User: My target is a putative 3-methyladenine DNA glycosylase from a Thermoplasmata archaeon: MGRAFFDRPTRRVARELLGTTCWVRGEAGVRSVRIVETEAYVRADPANHAYRGPTRRNRSMFERPGTLYVYRIHQVVCANVVTRPGEAVLLRSGAPLGGLEGSGSGPGRLCRLLGLTLHDDGVDTARGSRIGFASGPDRVGRIRVGPRVGISRATERRLRYLVDGDRAVSRPRRPRAPT

My starting design is a 71-residue minibinder: MVLERYLKQFEYVREKLEKFSSDKQAEFYRKLLKKYPDVDLNDPGPPPGWDEKVEAELEILKESLKEFLAQ

Predicted structure:
């Protein structure tokens, strides 16, 4: 997937990333997953880390379309891909491919399965040198839309996209944490 | 109150940048953060001088946009 794929409305990209292959080249070879669950973080969205503008911690979110924004919250590493500066798609779940073993059901598990860490923050996936996205199977199946997981603001917005019935989709059990 | 003025200015910046390509928008933010690497308004905490920090960052946004549009 080149830059033009990501340089589109964030909700569209979040849907169309479903069924694509995310791959990561490591020392021991390539790890890959089929993306099955995403979340959109759009302009004027209080749950978006970029809502109040750029900071040291979120500066990658203001880079070119296709740039990876990786952060850690509560010991969980989360990877996002920039669509337009200040907007991004969170990668929530992926099904392992090519004999890769382990679970990608949830953003932290997905990052561990792919070997993504904070070191990957700012990588340009549109260049596709070490980390990238490629076309997946021809059919994705039914897509469901629902509320996002693990946020405390704008909790009613339906900006989570998933492949209905796919076993790799996360199963959120937790309500919004007390603050 | 100063935070509200900052957020209004940031929204104004976003509106003005929307007319440009995403690459141009990213260039704006990259240059801003290069010139002002300590911009960190979203960092929580009420240290002494927080209002002065927000005022300075509001002015950074204004000047950065002015310079960008003059090109």

How does it sit?

Model: Every structure and outcome here is computed, with nothing measured in a lab. The binder's first two helices lie across an arginine-rich surface made mostly of loops. Its Phe10, Tyr29 and Leu33 gather around target Pro54, with both aromatic rings also reaching target Phe62. Binder Glu11 and Glu18 form salt bridges with target Arg43, and binder Asp23 with target Arg64. This design is the first baseline, the running best against which each round is judged.

User: Do Y29L and R30K leave the target bound more firmly than the baseline does?

Model: No, less firmly, by prediction. In helix 2, binder Tyr29 rests against target Pro54, Phe62 and Pro85, while binder Arg30 grazes target Glu63. The variant cannot be placed reliably. Leucine may be too small to replace the ring, but neither swap is tested alone. Both are dropped.

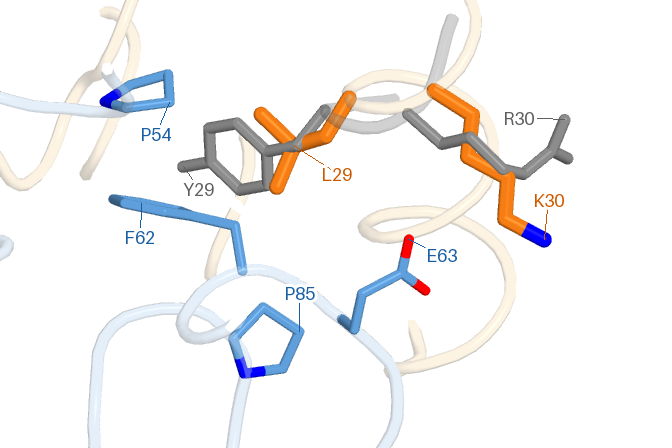
Y29L and R30K overlaid on the earlier pose, with old side chains gray, new ones orange, and target Pro54, Phe62, Glu63 and Pro85 blue. Throughout, dashed lines are the polar contacts of just the one model drawn; a bond that most other predictions lack is treated as absent in the text.

User: Tell me whether E18P gains or loses affinity.

Model: It loses predicted affinity, so Glu18 stays. This helix 1 glutamate pairs with target Arg43, and the variant's placement is uncertain. Proline removes the charge and tends to disrupt helices, and either effect could be responsible.

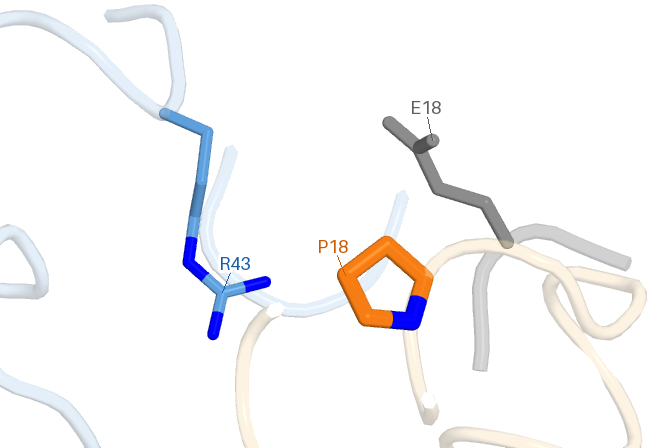
E18P beside target Arg43.

User: Does R14Q lose affinity?

Model: No, it is predicted to gain, and joins the baseline. Binder Arg14, in helix 1, presses against target Arg43, bringing like charges together. Glutamine keeps the contact without the charge, which probably outweighs the loss of binder Glu11's salt bridge to the same arginine.

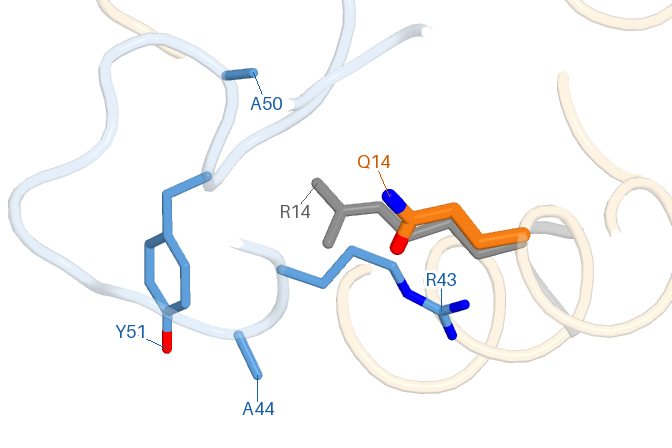
R14Q with target Arg43, Ala44, Ala50 and Tyr51.

User: Assess whether S22K with R30N damages binding.

Model: It does; modelled binding suffers badly, and both are discarded. In the baseline's helix 2, Ser22 hydrogen-bonds to target Asp7 and touches target Pro65, while binder Arg30 now pairs with target Glu63. The variant has no dependable placement. Lysine may crowd the serine's site and asparagine cannot keep the salt bridge, but their effects are not separated.

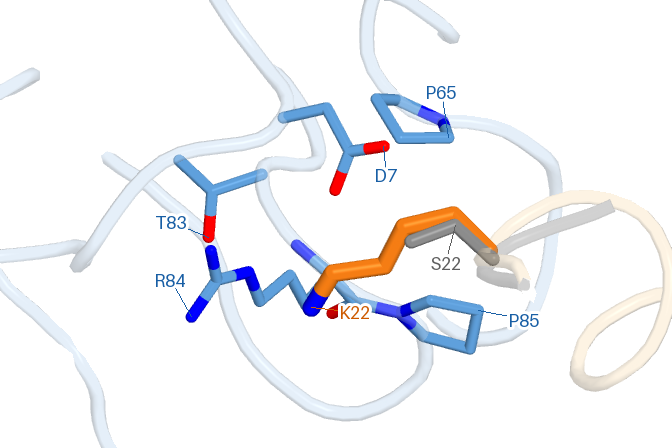
S22K overlaid on the earlier pose, near target Asp7, Pro65 and Arg84.

User: Does S22D hold the target more firmly?

Model: No, far less firmly in the prediction, with no clear binding position. Aspartate would put a negative charge beside target Asp7, where serine makes a hydrogen bond. Together with the lysine variant, this suggests that the site prefers a small, neutral, polar side chain. The binder keeps Ser22.

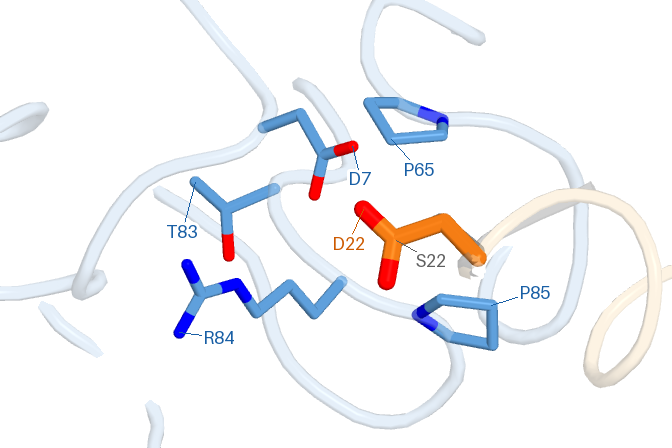
S22D overlaid on the earlier pose, near target Asp7, Pro65 and Arg84.

User: Do D23W and Q25M together gain or lose affinity?

Model: They lose a great deal of computed affinity and are set aside. In helix 2, binder Asp23 pairs with target Arg64, and binder Gln25 leans on target Pro85. The variant's contacts are unresolved. Trading a salt bridge for a bulky ring is a plausible cause, though methionine may contribute.

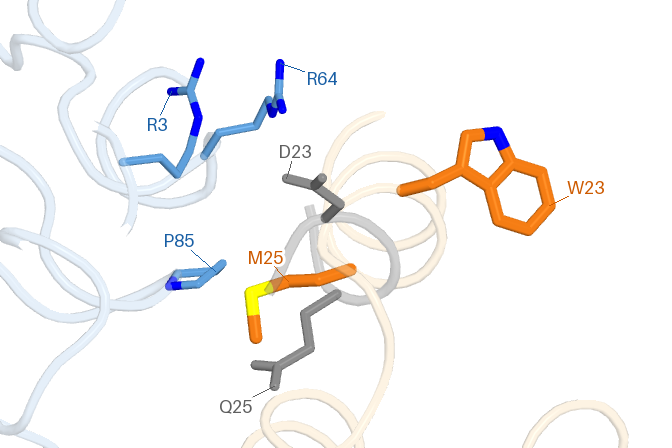
D23W and Q25M overlaid on the earlier pose, with target Arg3, Arg64 and Pro85.

User: Does F10L with L33D lose affinity?

Model: Yes, the predicted loss is large, so the baseline stands. Binder Phe10 covers target Gly53 and Phe62, and binder Leu33 meets target Pro54, Thr55 and Arg59. No convincing arrangement emerges for the variant. Shrinking one side chain and charging the other probably weakens this hydrophobic cluster.

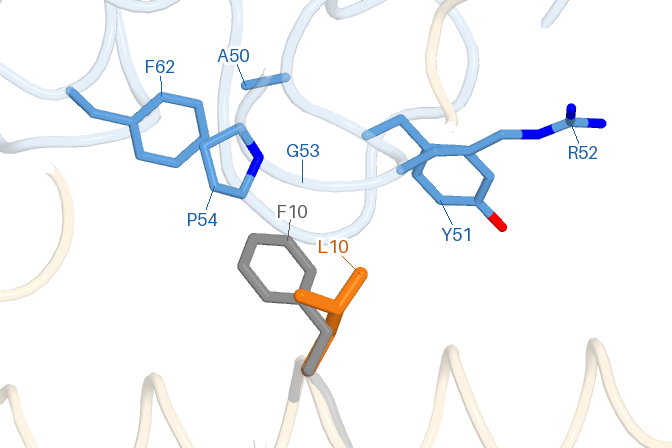
F10L overlaid on the earlier pose, with target Arg52, Gly53, Pro54 and Phe62.

User: Assess whether Y36M damages binding.

Model: It doesn't; predicted binding improves greatly, and the swap is kept. Neither tyrosine nor methionine at this binder loop position touches the target consistently. Elsewhere, binder Phe10 gains contact with target Arg52 and Pro54, while binder Tyr6 loses its hydrogen bond to the target's Arg52 backbone and binder Leu7 leaves target Tyr51. The binder may settle differently, but these contacts don't explain so large a gain.

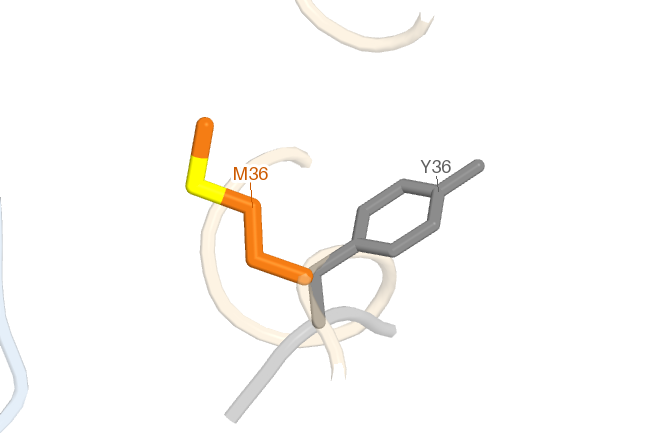
Y36M, with no target residue near enough to draw.

User: Does M1D leave the target bound more firmly?

Model: No, it is modelled to bind far less firmly, so Met1 remains. This first binder residue has no lasting target contact, yet the variant cannot be positioned with confidence. The contacts offer no explanation.

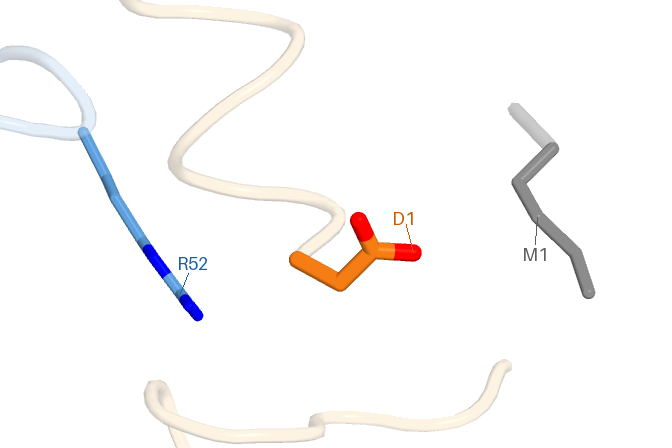
M1D overlaid on the earlier pose, with target Arg52.

User: Tell me whether Y6F gains or loses affinity.

Model: Neither; expected affinity is about unchanged, and Tyr6 stays. Either ring at this helix 1 position only brushes target Arg52, so the hydroxyl seems dispensable in this baseline.

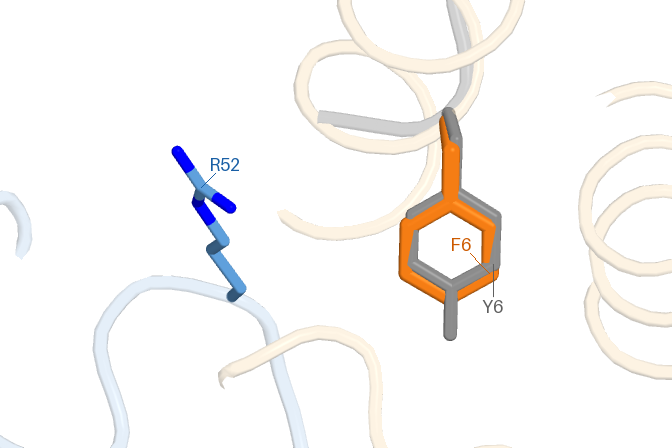
Y6F beside target Arg52.

User: Does E57R lose affinity?

Model: No, it gains predicted affinity and is carried forward. Binder Glu57, in helix 3, has no stable target contact, whereas arginine hydrogen-bonds to the backbone of target Pro54. Its length and hydrogen-bond donors probably suit that role. Binder Leu41 also gains contact with target Arg52, although binder Asp38 loses a salt bridge to target Arg56.

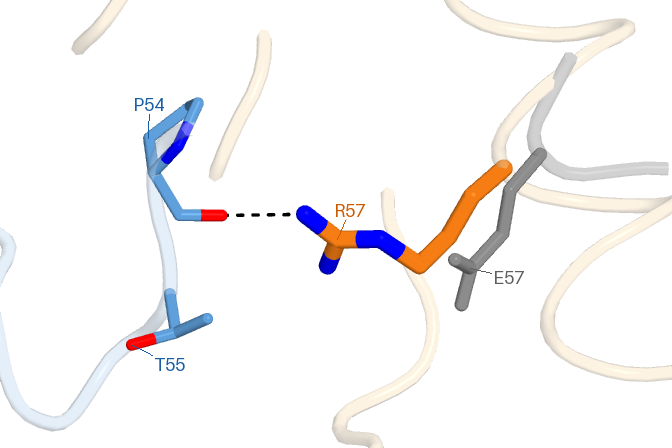
E57R with target Pro54 and Thr55.

User: Assess whether F10L with L33V damages binding.

Model: It does; computed binding suffers, and the pair is dropped. Binder Phe10 spans target Arg52, Gly53, Pro54 and Phe62, but leucine reaches only Gly53. Binder Val33 keeps target Pro54 and Arg59, trading Thr55 for Arg56. Target Arg43 also loses its salt bridge with binder Glu18 and gains a hydrogen bond with binder Gln14. The missing ring looks costly, though this round cannot isolate it.

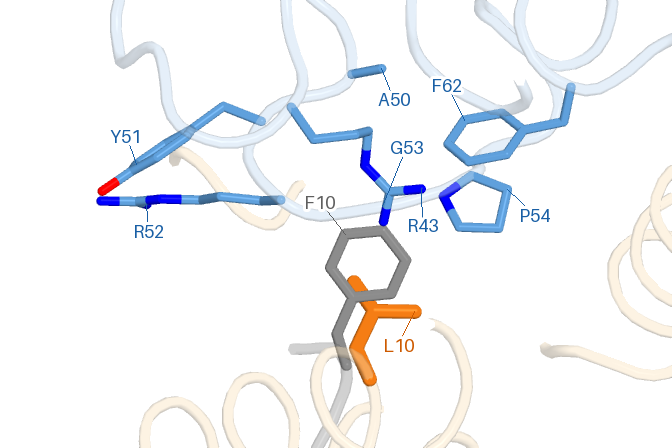
F10L with target Arg43, Arg52, Gly53, Pro54 and Phe62.

User: Do V39I and P44S leave the target bound more firmly?

Model: Yes, more firmly by prediction, and both enter the baseline. Both are binder loop positions: residue 39 skims target Thr55 before and after, and residue 44 makes no persistent contact. Binder Asp38 regains its salt bridge with target Arg56 and hydrogen-bonds to that residue's backbone. The pair may reposition the loop, but neither swap can be credited alone.

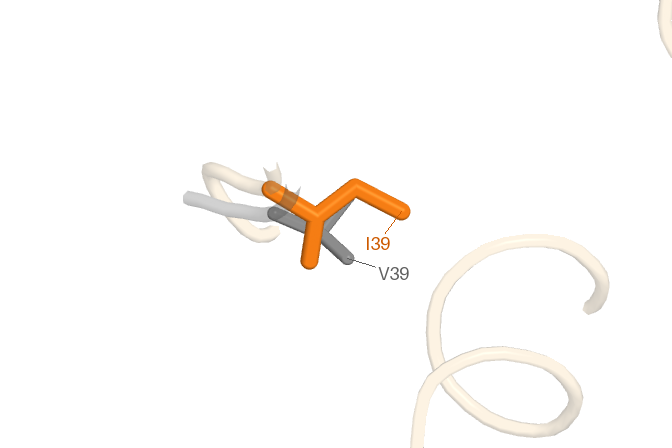
V39I, with no target residue near enough to draw.

User: Does R57D gain or lose affinity?

Model: It loses modelled affinity, so the binder keeps Arg57. Aspartate cannot donate arginine's hydrogen bond to the target's Pro54 backbone and finds no steady partner. Target Arg52 also loses its backbone hydrogen bond with binder Tyr6 and its packing with binder Leu41. Both acidic residues trail arginine here, consistent with a need for a long donor.

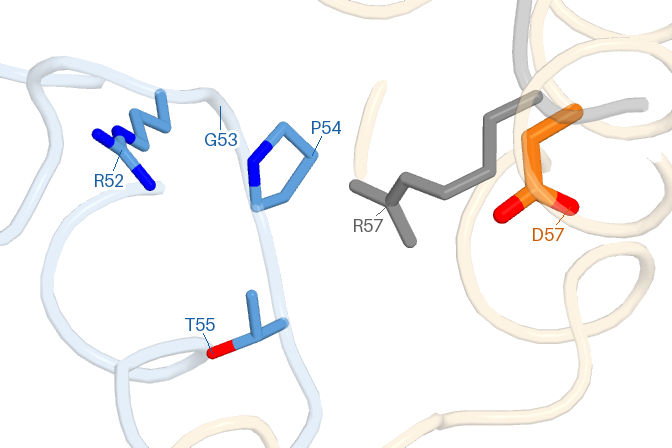
R57D with target Arg52, Gly53, Pro54 and Thr55.

User: Does L3W lose affinity?

Model: No, predicted affinity is roughly preserved. In helix 1, tryptophan lies against target Arg52, which leucine hardly reaches. Binder Leu7 and Phe10 gain contact with target Tyr51, and a backbone hydrogen bond to target Arg52 passes from binder Leu41 to Asn42, but binder Tyr29 leaves target Pro54. These changes may cancel out, and Leu3 stays.

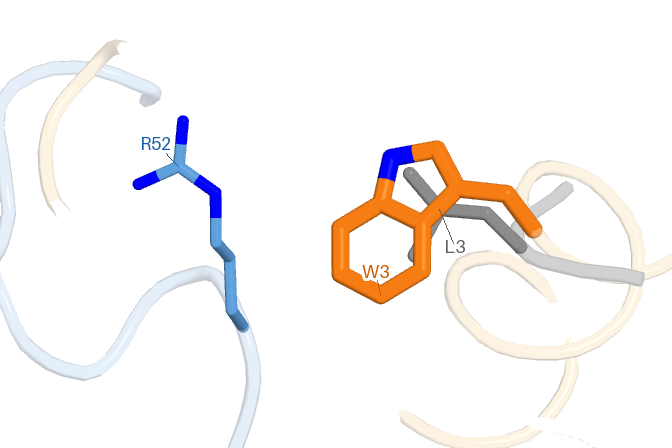
L3W beside target Arg52.

User: Assess whether E15V with R30Q damages binding.

Model: It doesn't; modelled binding is about level, and the baseline is unchanged. Binder residue 15 only grazes target Arg43 either way. Binder Gln30 gives up arginine's salt bridge with target Glu63 but still touches it, and hydrogen-bonds to the backbones of target Arg59 and Phe62, which may compensate. Binder Tyr29 again loses contact with target Pro54.

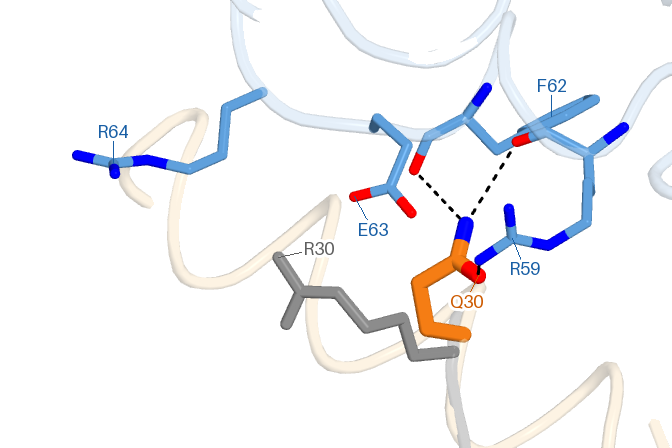
R30Q with target Arg59, Phe62, Glu63 and Arg64.

User: Does L33V alone hold the target more firmly?

Model: No, about as firmly in the prediction, so Leu33 stays. Valine retains target Pro54 and Arg59 but loses Thr55, and binder Leu41 loses its backbone hydrogen bond to target Arg52. This tolerance points to F10L as the costly half of the earlier pairing with L33V, although the baseline has since changed.

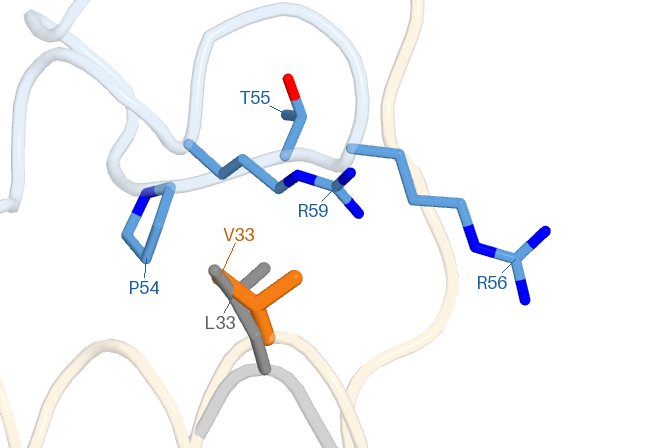
L33V with target Pro54, Thr55, Arg56 and Arg59.

User: Which design comes out best overall?

Model: The one carrying R14Q, Y36M, V39I, P44S and E57R, which has a confidently modelled interface and is predicted to bind far better than the start.

Its sequence is: MVLERYLKQFEYVQEKLEKFSSDKQAEFYRKLLKKMPDIDLNDSGPPPGWDEKVEARLEILKESLKEFLAQ

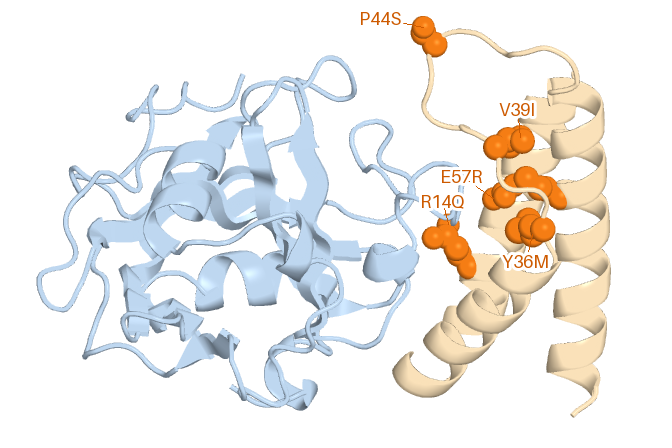
The final complex, with the target pale blue, the binder pale orange, and side chains that differ from the start as orange spheres.

User: What does this target want from a binder?

Model: The predictions favor a hydrophobic cluster over target Pro54 and Phe62, with an aromatic ring at binder position 10, probably another at 29, and leucine or valine at 33. Around it, they favor acidic binder residues at 18, 23 and 38, facing target Arg43, Arg64 and Arg56 respectively. They also favor neutral glutamine at 14 beside target Arg43, a small serine at 22 for target Asp7, and arginine at 57 to reach the target's Pro54 backbone.

Binder loops matter even where they make little contact, with Met36 and the Ile39 and Ser44 pair preferred, while positions 3, 6, 15 and 30 tolerate some change. In the binder, the predictions argue against arginine at 14, proline at 18, charge at 22, aspartate at 1 or 57, and shrinking the central aromatic rings.